The target is Immunity protein 50 from Pseudomonas.

Target sequence: MRPLEMSFEGIEKLSIIPDFDFYNLNLVLGLSLQRENMGHAVDTYRVTLEMLYESEQSAFEVVLEFTGVRRLVVPDVCGSFYLSEVEVDDVSADQLEGVKYSLKDYGGTGFEVLAREFSVVSCKQNL

Starting minibinder: GVRATAEPIPGSDPSDVRVRLEVDGVEQPPILVNVNDPDRIESPSSEVEAVPLDSGPNILRFFARVGDRTYVVSVRRRPRDGSVEAVAYPAR

Predicted starting complex, target first:
């Protein structure tokens, strides 16, 4: 599986993770939902996810950002917030107005984000 | 370095998993966990100590102490096909 077959802002920041795969992006360290100041009738939301990527020998903190959010489904968070089968897809072919990106956990939580824009804000090795 | 491997334990709860660490090329005694129940963690050998760290559906993280070194071990079970995997890295 190669995440490099889709394009998104900040993809180059993941280059410090060998063989990066969204499937291994599991622990949610932080989740924020902010209303963007658009100043009038159409509100847009920004969702920021701070996550832990765990691999052999090392771990990384990865911050993801979604803007123009059209759907956010947050599961019951009882204890730790883990997404065990994360997929990120370009869904522009599905012809949903104003939606290009999907992040969804297929591992049972039902966590989901549908958004116009998706980016990697930062990726830092945990020291 | 450190490597972790995991395998399901046959004939029991599908979430019961045997985890082994290889530390600097030396395989350590197993750690027995349930990826859905952090209270069901056992280390039969005193050479390896294991303490739960956190858990979620089908994922368990724990500290493993081998000698003077402590590692974070993260164990996942994929619900769709029952496969298990583990990774380990130095605790910081």
């Amino acid at each position: 599986m190669r995440p490099l077959e889709m394009s998104f802002e900040g993809i180059e920041k993941l280059s410090i993770i060998p063989d990066f795969d969204f499937y291994n992006l599991n622990l949610v360290l932080g989740l924020s939902l902010q209303r963007e100041n658009m100043g009038h009738a159409v509100d847009t939301y920004r969702v920021t996810l701070e996550m832990l990527y765990e691999s052999e020998q090392s771990a990384f903190e990865v911050v993801l950002e979604f803007t123009g959010v059209r759907r956010l489904v947050v599961p019951d968070v009882c204890g730790s917030f883990y997404l065990s089968e994360v997929e990120v897809d370009d869904v522009s072919a599905d012809q949903l107005e104003g939606v290009k990106y999907s992040l969804k956990d297929y591992g049972g939580t039902g966590f989901e984000v549908l958004a116009r824009e998706f980016s990697v804000v930062s990726c830092k090795q945990n020291l | 370095g450190v490597r972790a491997t995991a395998e399901p334990i046959p004939g029991s709860d599908p979430s019961d998993v045997r985890v082994r660490l290889e530390v600097d090329g030396v395989e350590q005694p197993p750690i027995l966990v349930n990826v859905n129940d952090p209270d069901r963690i056992e280390s039969p050998s005193s050479e390896v100590e294991a303490v739960p760290l956190d858990s979620g559906p089908n994922i368990l993280r724990f500290f493993a102490r081998v000698g003077d070194r402590t590692y974070v071990v993260s164990v996942r079970r994929r619900p769709r096909d029952g496969s298990v995997e583990a990774v380990a890295y130095p605790a910081r």

All structures and binding effects here are model predictions, and experiments might show something different.

What happens when R92P puts a proline at the binder's tail end? Affinity is expected to stay about the same. R92 rests against the target's L127, while proline finds no lasting partner, which suggests that this contact adds little. The starting design remains the incumbent, the best so far and the base for the next edit.

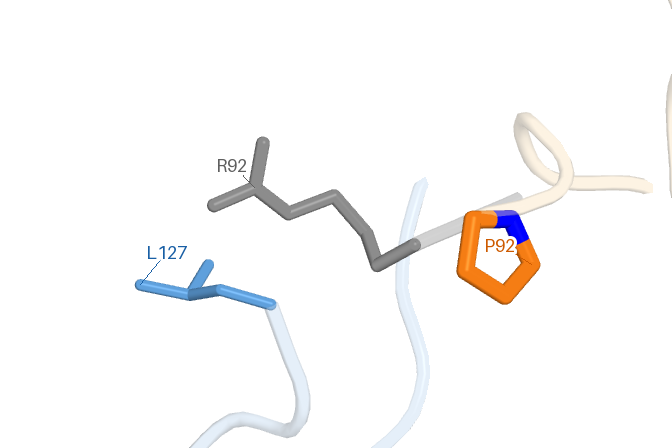
R92P beside target L127, with the old side chain in gray, the new one in orange and target residues in blue. Throughout, dashed lines are the polar contacts of just the one model drawn; the text follows the consensus of the predictions, so the two can differ.

How does the binder take R76Q, on strand 6? This edit is expected to reduce affinity. The arginine lies against target Y23 and hydrogen bonds to its backbone, as well as to target N24 and N26. Glutamine still touches Y23 and bonds to N26 but loses the other bonds, perhaps because it is shorter. Binder D54 also slips off target S80.

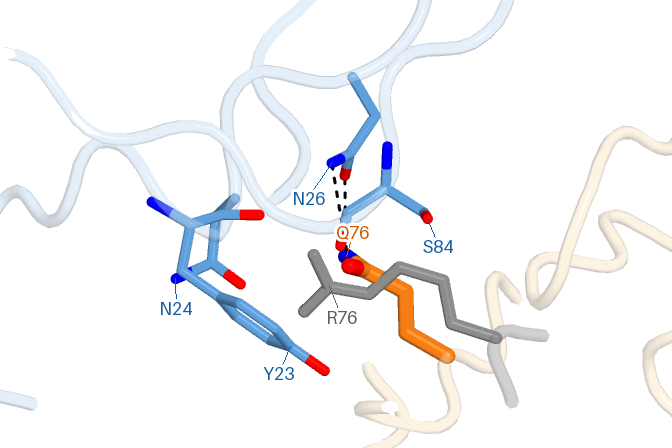
R76Q with target Y23, N24, N26 and S84.

What about D54L/R78Y, on strands 4 and 6? Predicted affinity holds roughly level, so the incumbent stays. Leucine keeps contact with target S80 but lets go of Y82. Tyrosine trades a salt bridge to target E85 for contact with Y23 and a hydrogen bond to N24, while binder P79 and R80 make new contacts with E85. The gains and losses may simply cancel.

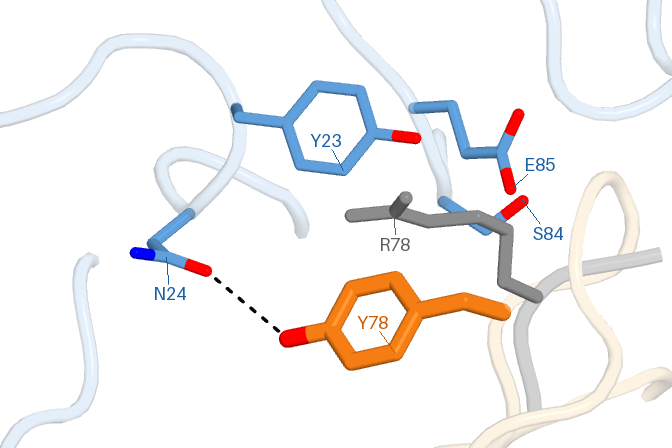
R78Y with target Y23, N24, S84 and E85.

What does V87H do on strand 7? It is expected to reduce affinity sharply. The valine nestles against target E54, S55 and E56. With histidine, the binder cannot be placed reliably on the target, so there are no new contacts to inspect. A larger, polar ring plausibly fits poorly in the valine's space.

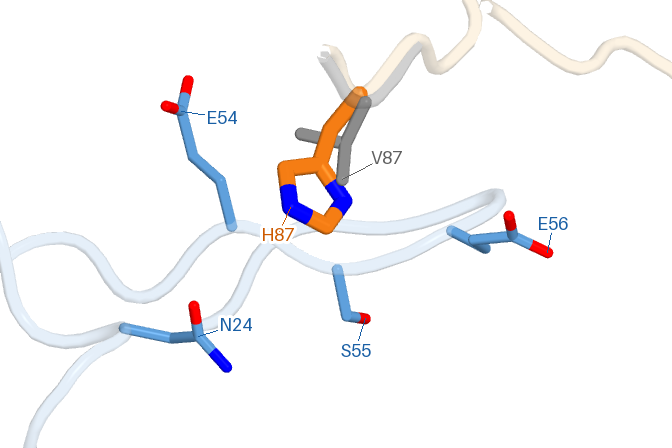
V87H with target N24, E54, S55 and E56.

How does A4Y play out on strand 1? Lower affinity is expected. Alanine only grazes target E56, and tyrosine does no more than graze E56 and Q57. Meanwhile binder V87 loses its hold on target E54 and E56, and binder D54 stops leaning on target Y82. The ring seems to disturb the fit without earning a firm contact of its own.

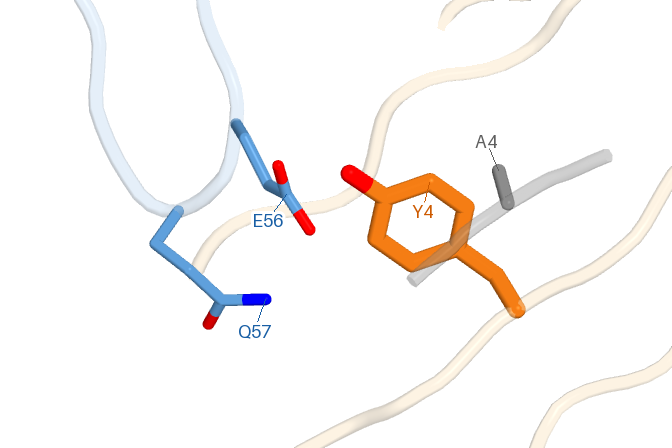
A4Y with target E56 and Q57.

What if R76E reverses a charge on strand 6? The reversal is expected to reduce affinity. Arginine's bonds to target Y23, N24 and N26 disappear, and glutamate merely brushes target Y82 and S84. Binder D54 and R61 lose contact with Y82 as well. A carboxylate cannot donate hydrogen bonds as arginine does, which probably contributes.

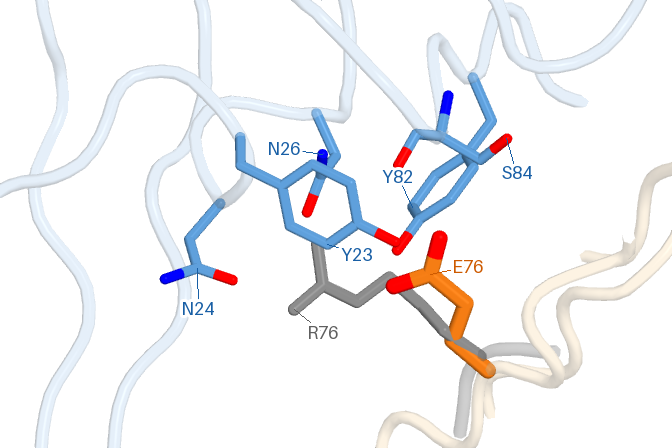
R76E with target Y23, N24, N26, Y82 and S84.

Where does R61K/R76T, on strands 5 and 6, leave things? No real change in affinity is expected, and the pair is not kept. Lysine preserves the salt bridge to target E54 and the contact with Y82, but threonine hardly reaches target N26. Elsewhere, binder R3 forms a salt bridge with target E56, and binder P57 and N58 meet target G108 and G107. These additions may offset the loss of R76's bonds and of binder R78's bridge to target E85.

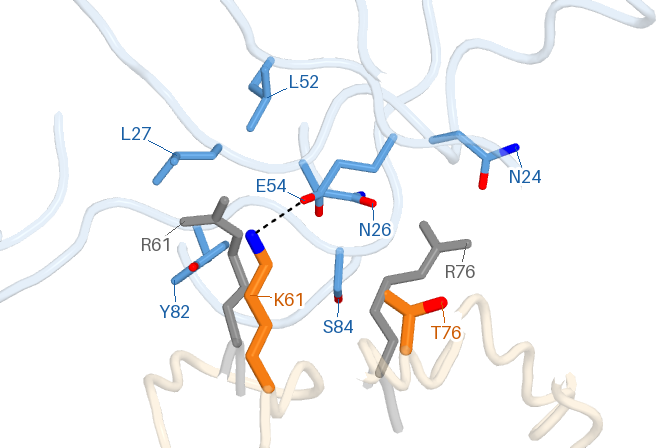
R61K/R76T with target N24, N26, L27, L52, E54, Y82 and S84.

What comes of S74D, on strand 6? A large drop in affinity is expected. The serine hydrogen bonds to target E54, whereas the aspartate variant yields no trustworthy bound structure. The likely reason is repulsion, since the edit places a negative charge beside a negatively charged glutamate.

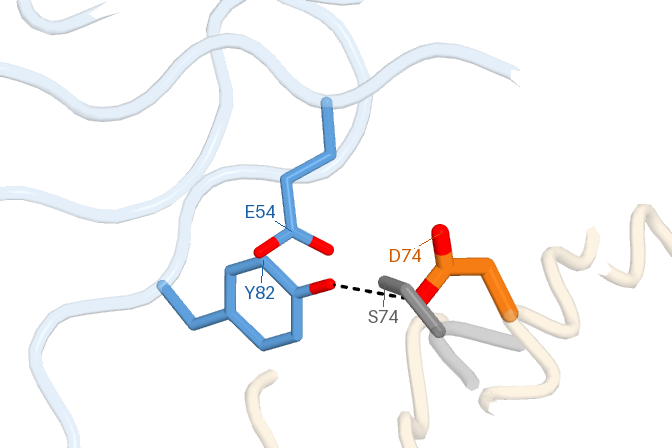
S74D with target E54 and Y82.

Does R61Y, on strand 5, change the picture? Affinity is predicted to be much as before, leaving the incumbent in place. Tyrosine stays against target Y82 but gives up the salt bridge to E54. The binder shifts, losing hydrogen bonds from its V2 and S74 while its P57 and N58 reach target G108 and G107. That rearrangement may compensate for the missing bridge.

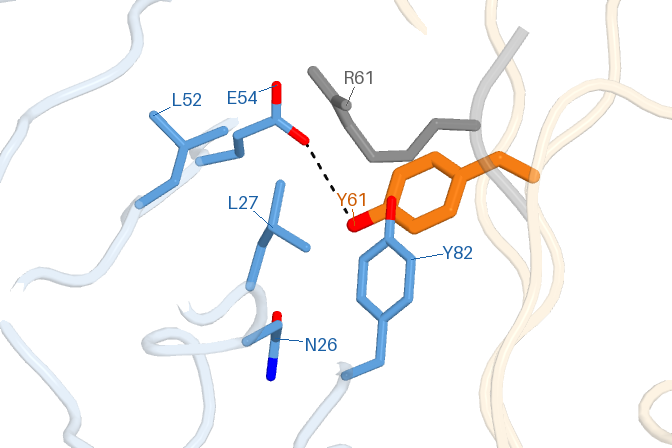
R61Y with target N26, L27, L52, E54 and Y82.

And I59M, on the same strand? It is expected to enhance affinity, and this design becomes the incumbent. Isoleucine touches target N26 and Y82, while methionine touches only Y82, which also loses its contacts with binder D54 and R61. A flexible side chain might settle more comfortably against the ring, but the contacts alone do not explain the gain.

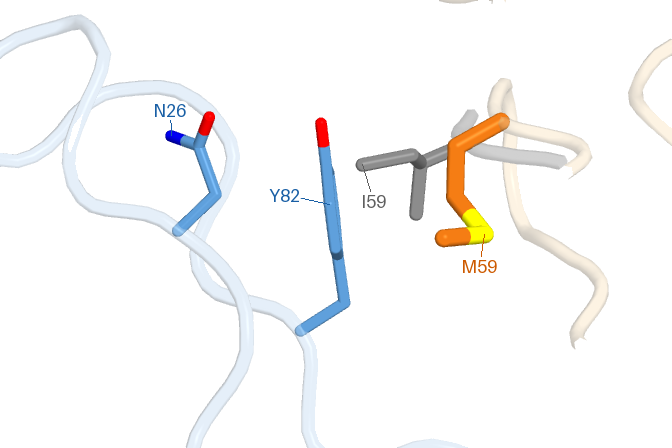
I59M with target N26 and Y82.

What happens if M59R puts a charge in that spot? Predicted affinity falls. Arginine lies against target N26 and Y82 and adds a hydrogen bond to N26. Binder D54 switches its hydrogen bond from target S80 to Y82, and binder R61 loses close packing with target E54. Despite the new bond, this position appears to prefer a nonpolar side chain.

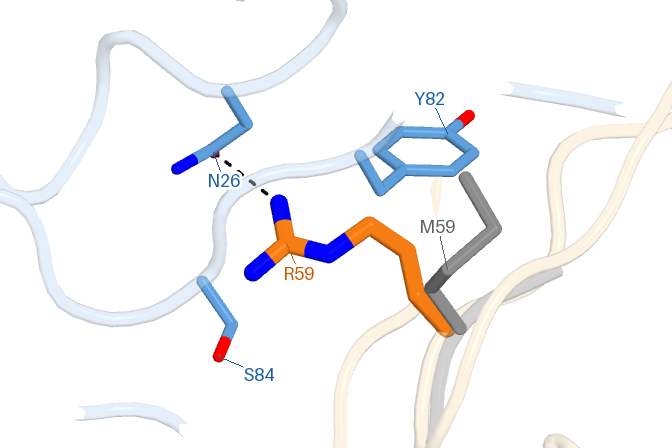
M59R with target N26, Y82 and S84.

How does an aromatic ring fare on strand 6, with R76F? The swap is expected to reduce affinity. Phenylalanine rests on target Y82 and cannot reproduce the hydrogen bonds to target Y23, N24 and N26. Binder R78 picks up contacts with Y23, N24 and the backbone of target S84, apparently without making up the difference.

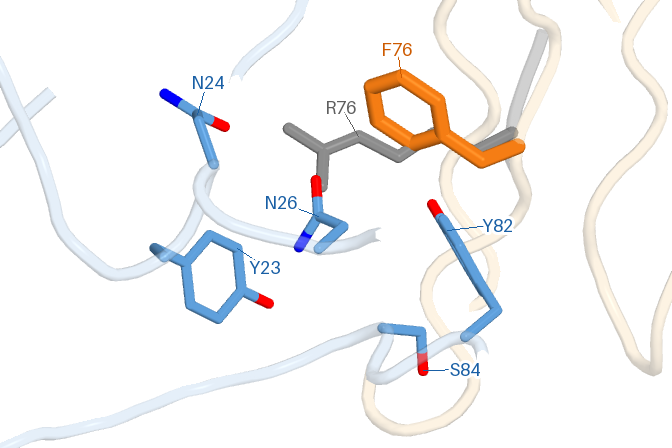
R76F with target Y23, N24, N26, Y82 and S84.

What does T5S/M59I bring? Together, these edits are expected to reduce affinity. Neither threonine nor serine at position 5, on strand 1, has a stable partner on the target, while the restored isoleucine regains target N26 alongside Y82. The result fits with undoing the earlier methionine gain, though T5S could also play a part.

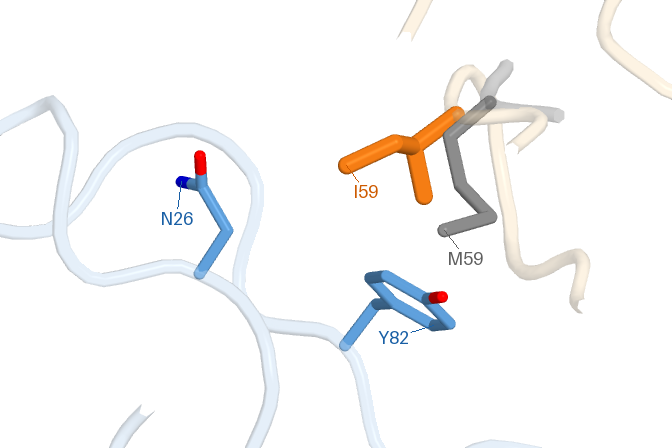
M59I with target N26 and Y82.

What is the effect of Y89Q, on strand 7? Affinity is expected to fall steeply. The tyrosine hydrogen bonds to target E54 and spreads across E54, Q57, S58 and A59 of the target. With glutamine, no dependable binding arrangement emerges. Glutamine can form hydrogen bonds too, so the ring's reach and broad surface are probably what it lacks.

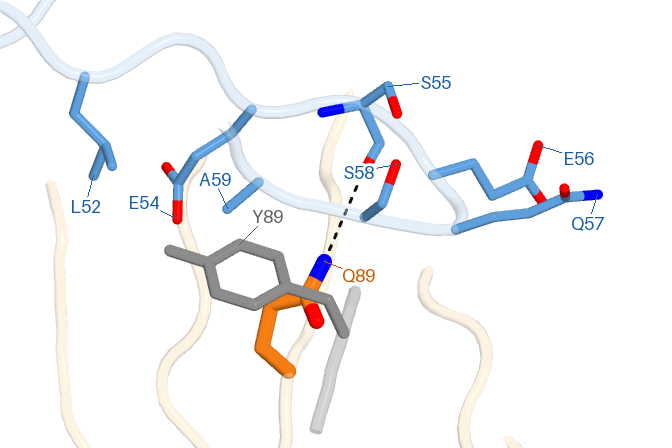
Y89Q with target L52, E54, S55, E56, Q57, S58 and A59.

How about S74Q/A88I, on strands 6 and 7? This round is expected to reduce affinity greatly. Glutamine keeps the hydrogen bond to target E54 and adds one to Y82, and isoleucine retains alanine's backbone pairing with target Q57. The contacts do not account for the drop. Extra bulk may be a problem, but neither edit can be singled out.

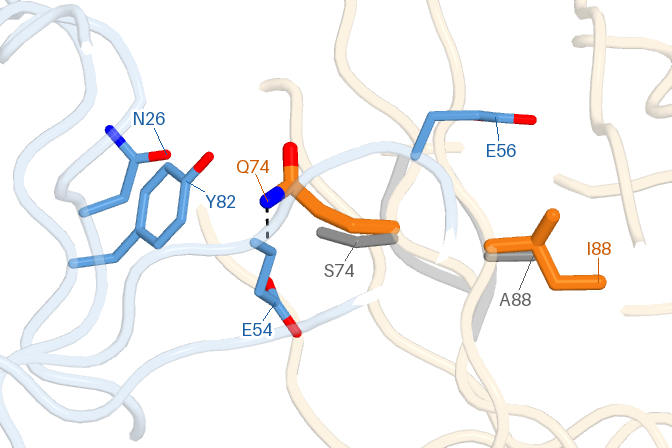
S74Q/A88I with target N26, E54, E56 and Y82.

What follows from A4S/M59I, on strands 1 and 5? The pair is expected to enhance affinity and gives the new incumbent. Where alanine only skimmed target E56, serine brings both side-chain and backbone hydrogen bonds. Isoleucine now touches target N26, L83 and S84 as well as Y82, and binder P57 engages target S84 and G108.

Because M59I restores the original residue, this design differs from the start only by A4S. The advance over the start therefore belongs to serine, whose small hydroxyl group seems to suit E56 in a way that bulky tyrosine does not.

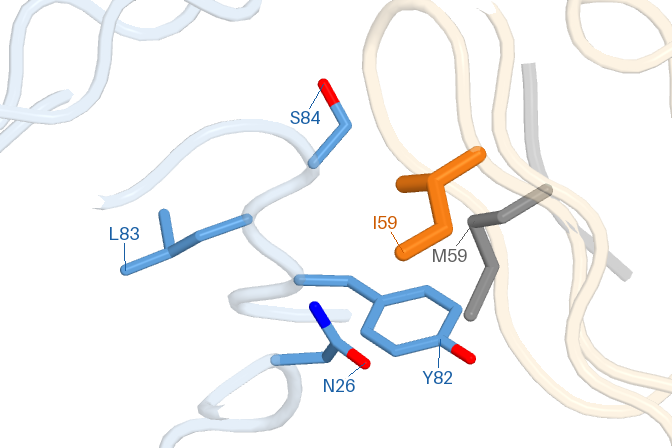
M59I with target N26, Y82, L83 and S84.

How do the leucines of S55L/V87L fare on strands 4 and 7? Much lower affinity is expected. Binder L55 gains a backbone hydrogen bond with target S80, which the serine scarcely touched, and L87 contacts target E54, S55 and E56 just as valine does. However, binder S4 loses its bonds to E56. Extra bulk at 87 may dislodge them, in keeping with V87H, though this round does not separate the edits.

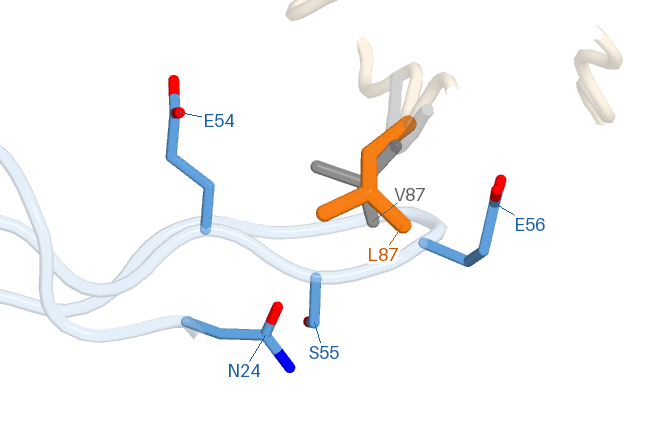
V87L with target N24, E54, S55 and E56.

What about N58S/A86Y, in a loop and on strand 7? The combination is expected to reduce affinity substantially. Serine exchanges asparagine's hydrogen bond to the backbone of target G107 for contact with Y82, and neighboring binder P57 loses target S84 and G108. Tyrosine, like alanine, only brushes target E56. A loosened loop is a plausible cause, but A86Y may contribute.

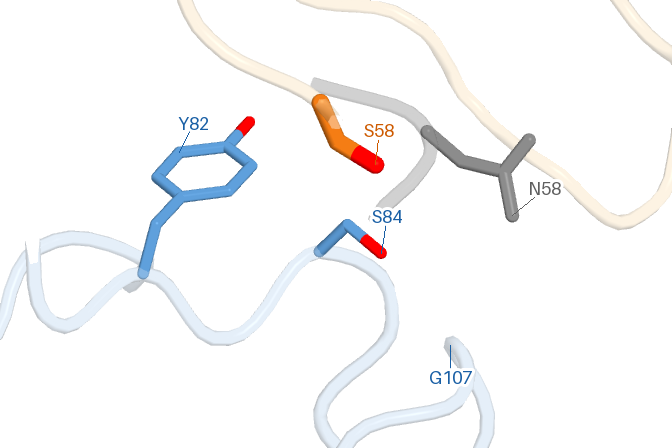
N58S with target Y82, S84 and G107.

Where does I59V/Y89R, on strands 5 and 7, lead? Predicted affinity drops by a wide margin. Valine keeps target Y82 and S84 but loses N26 and L83. Arginine forms a salt bridge with target E54 and still lies along target Q57, S58 and A59, while binder P90 loses Q57. Taken with Y89Q, this suggests that the ring is hard to replace, although the smaller valine may share the cost.

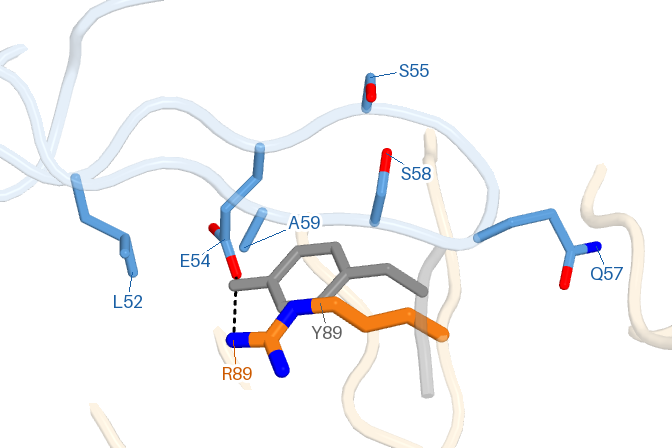
Y89R with target L52, E54, S55, Q57, S58 and A59.

The best design overall comes from the A4S/M59I round. Its only net edit is A4S, and it is predicted to bind far more tightly than the start.

Final sequence: GVRSTAEPIPGSDPSDVRVRLEVDGVEQPPILVNVNDPDRIESPSSEVEAVPLDSGPNILRFFARVGDRTYVVSVRRRPRDGSVEAVAYPAR

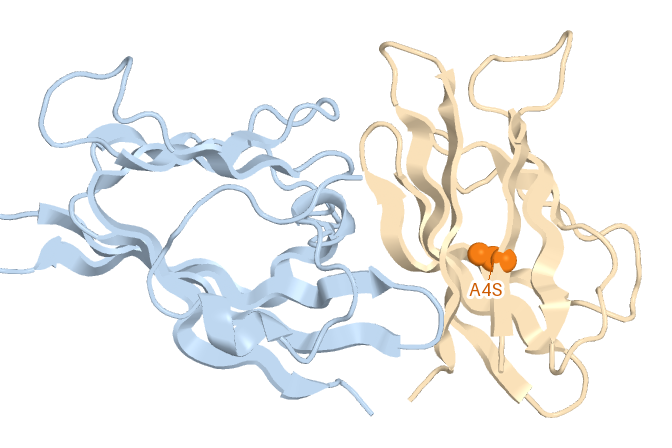
The final complex, with the target in pale blue, the binder in pale orange and the A4S side chain as orange spheres.

So what does this target want? The predictions favor a close, polar fit around its E54 to A59 stretch. Target E54 takes hydrogen bonds from a small serine at binder position 74 and a tyrosine at 89, plus a salt bridge from R61 that appears more negotiable. On the binder, a compact valine at 87, backbone pairing at 88 and a serine at 4 to bond with target E56 complete this patch.

Around target Y23, N24, N26 and Y82, the predictions favor a long hydrogen bond donor, arginine, at binder position 76, and a nonpolar isoleucine or methionine at 59. They also support keeping the binder's P57 and N58 against target S84, G107 and G108. Binder positions 54, 78 and 92 look more forgiving.

The edits to avoid in the binder are acidic residues at 74 or 76, bulky ones at 4 or 87, arginine at 59 and loss of the ring at 89. An added hydrogen bond or salt bridge does not guarantee higher predicted affinity, so each needs weighing against what moves elsewhere in the interface.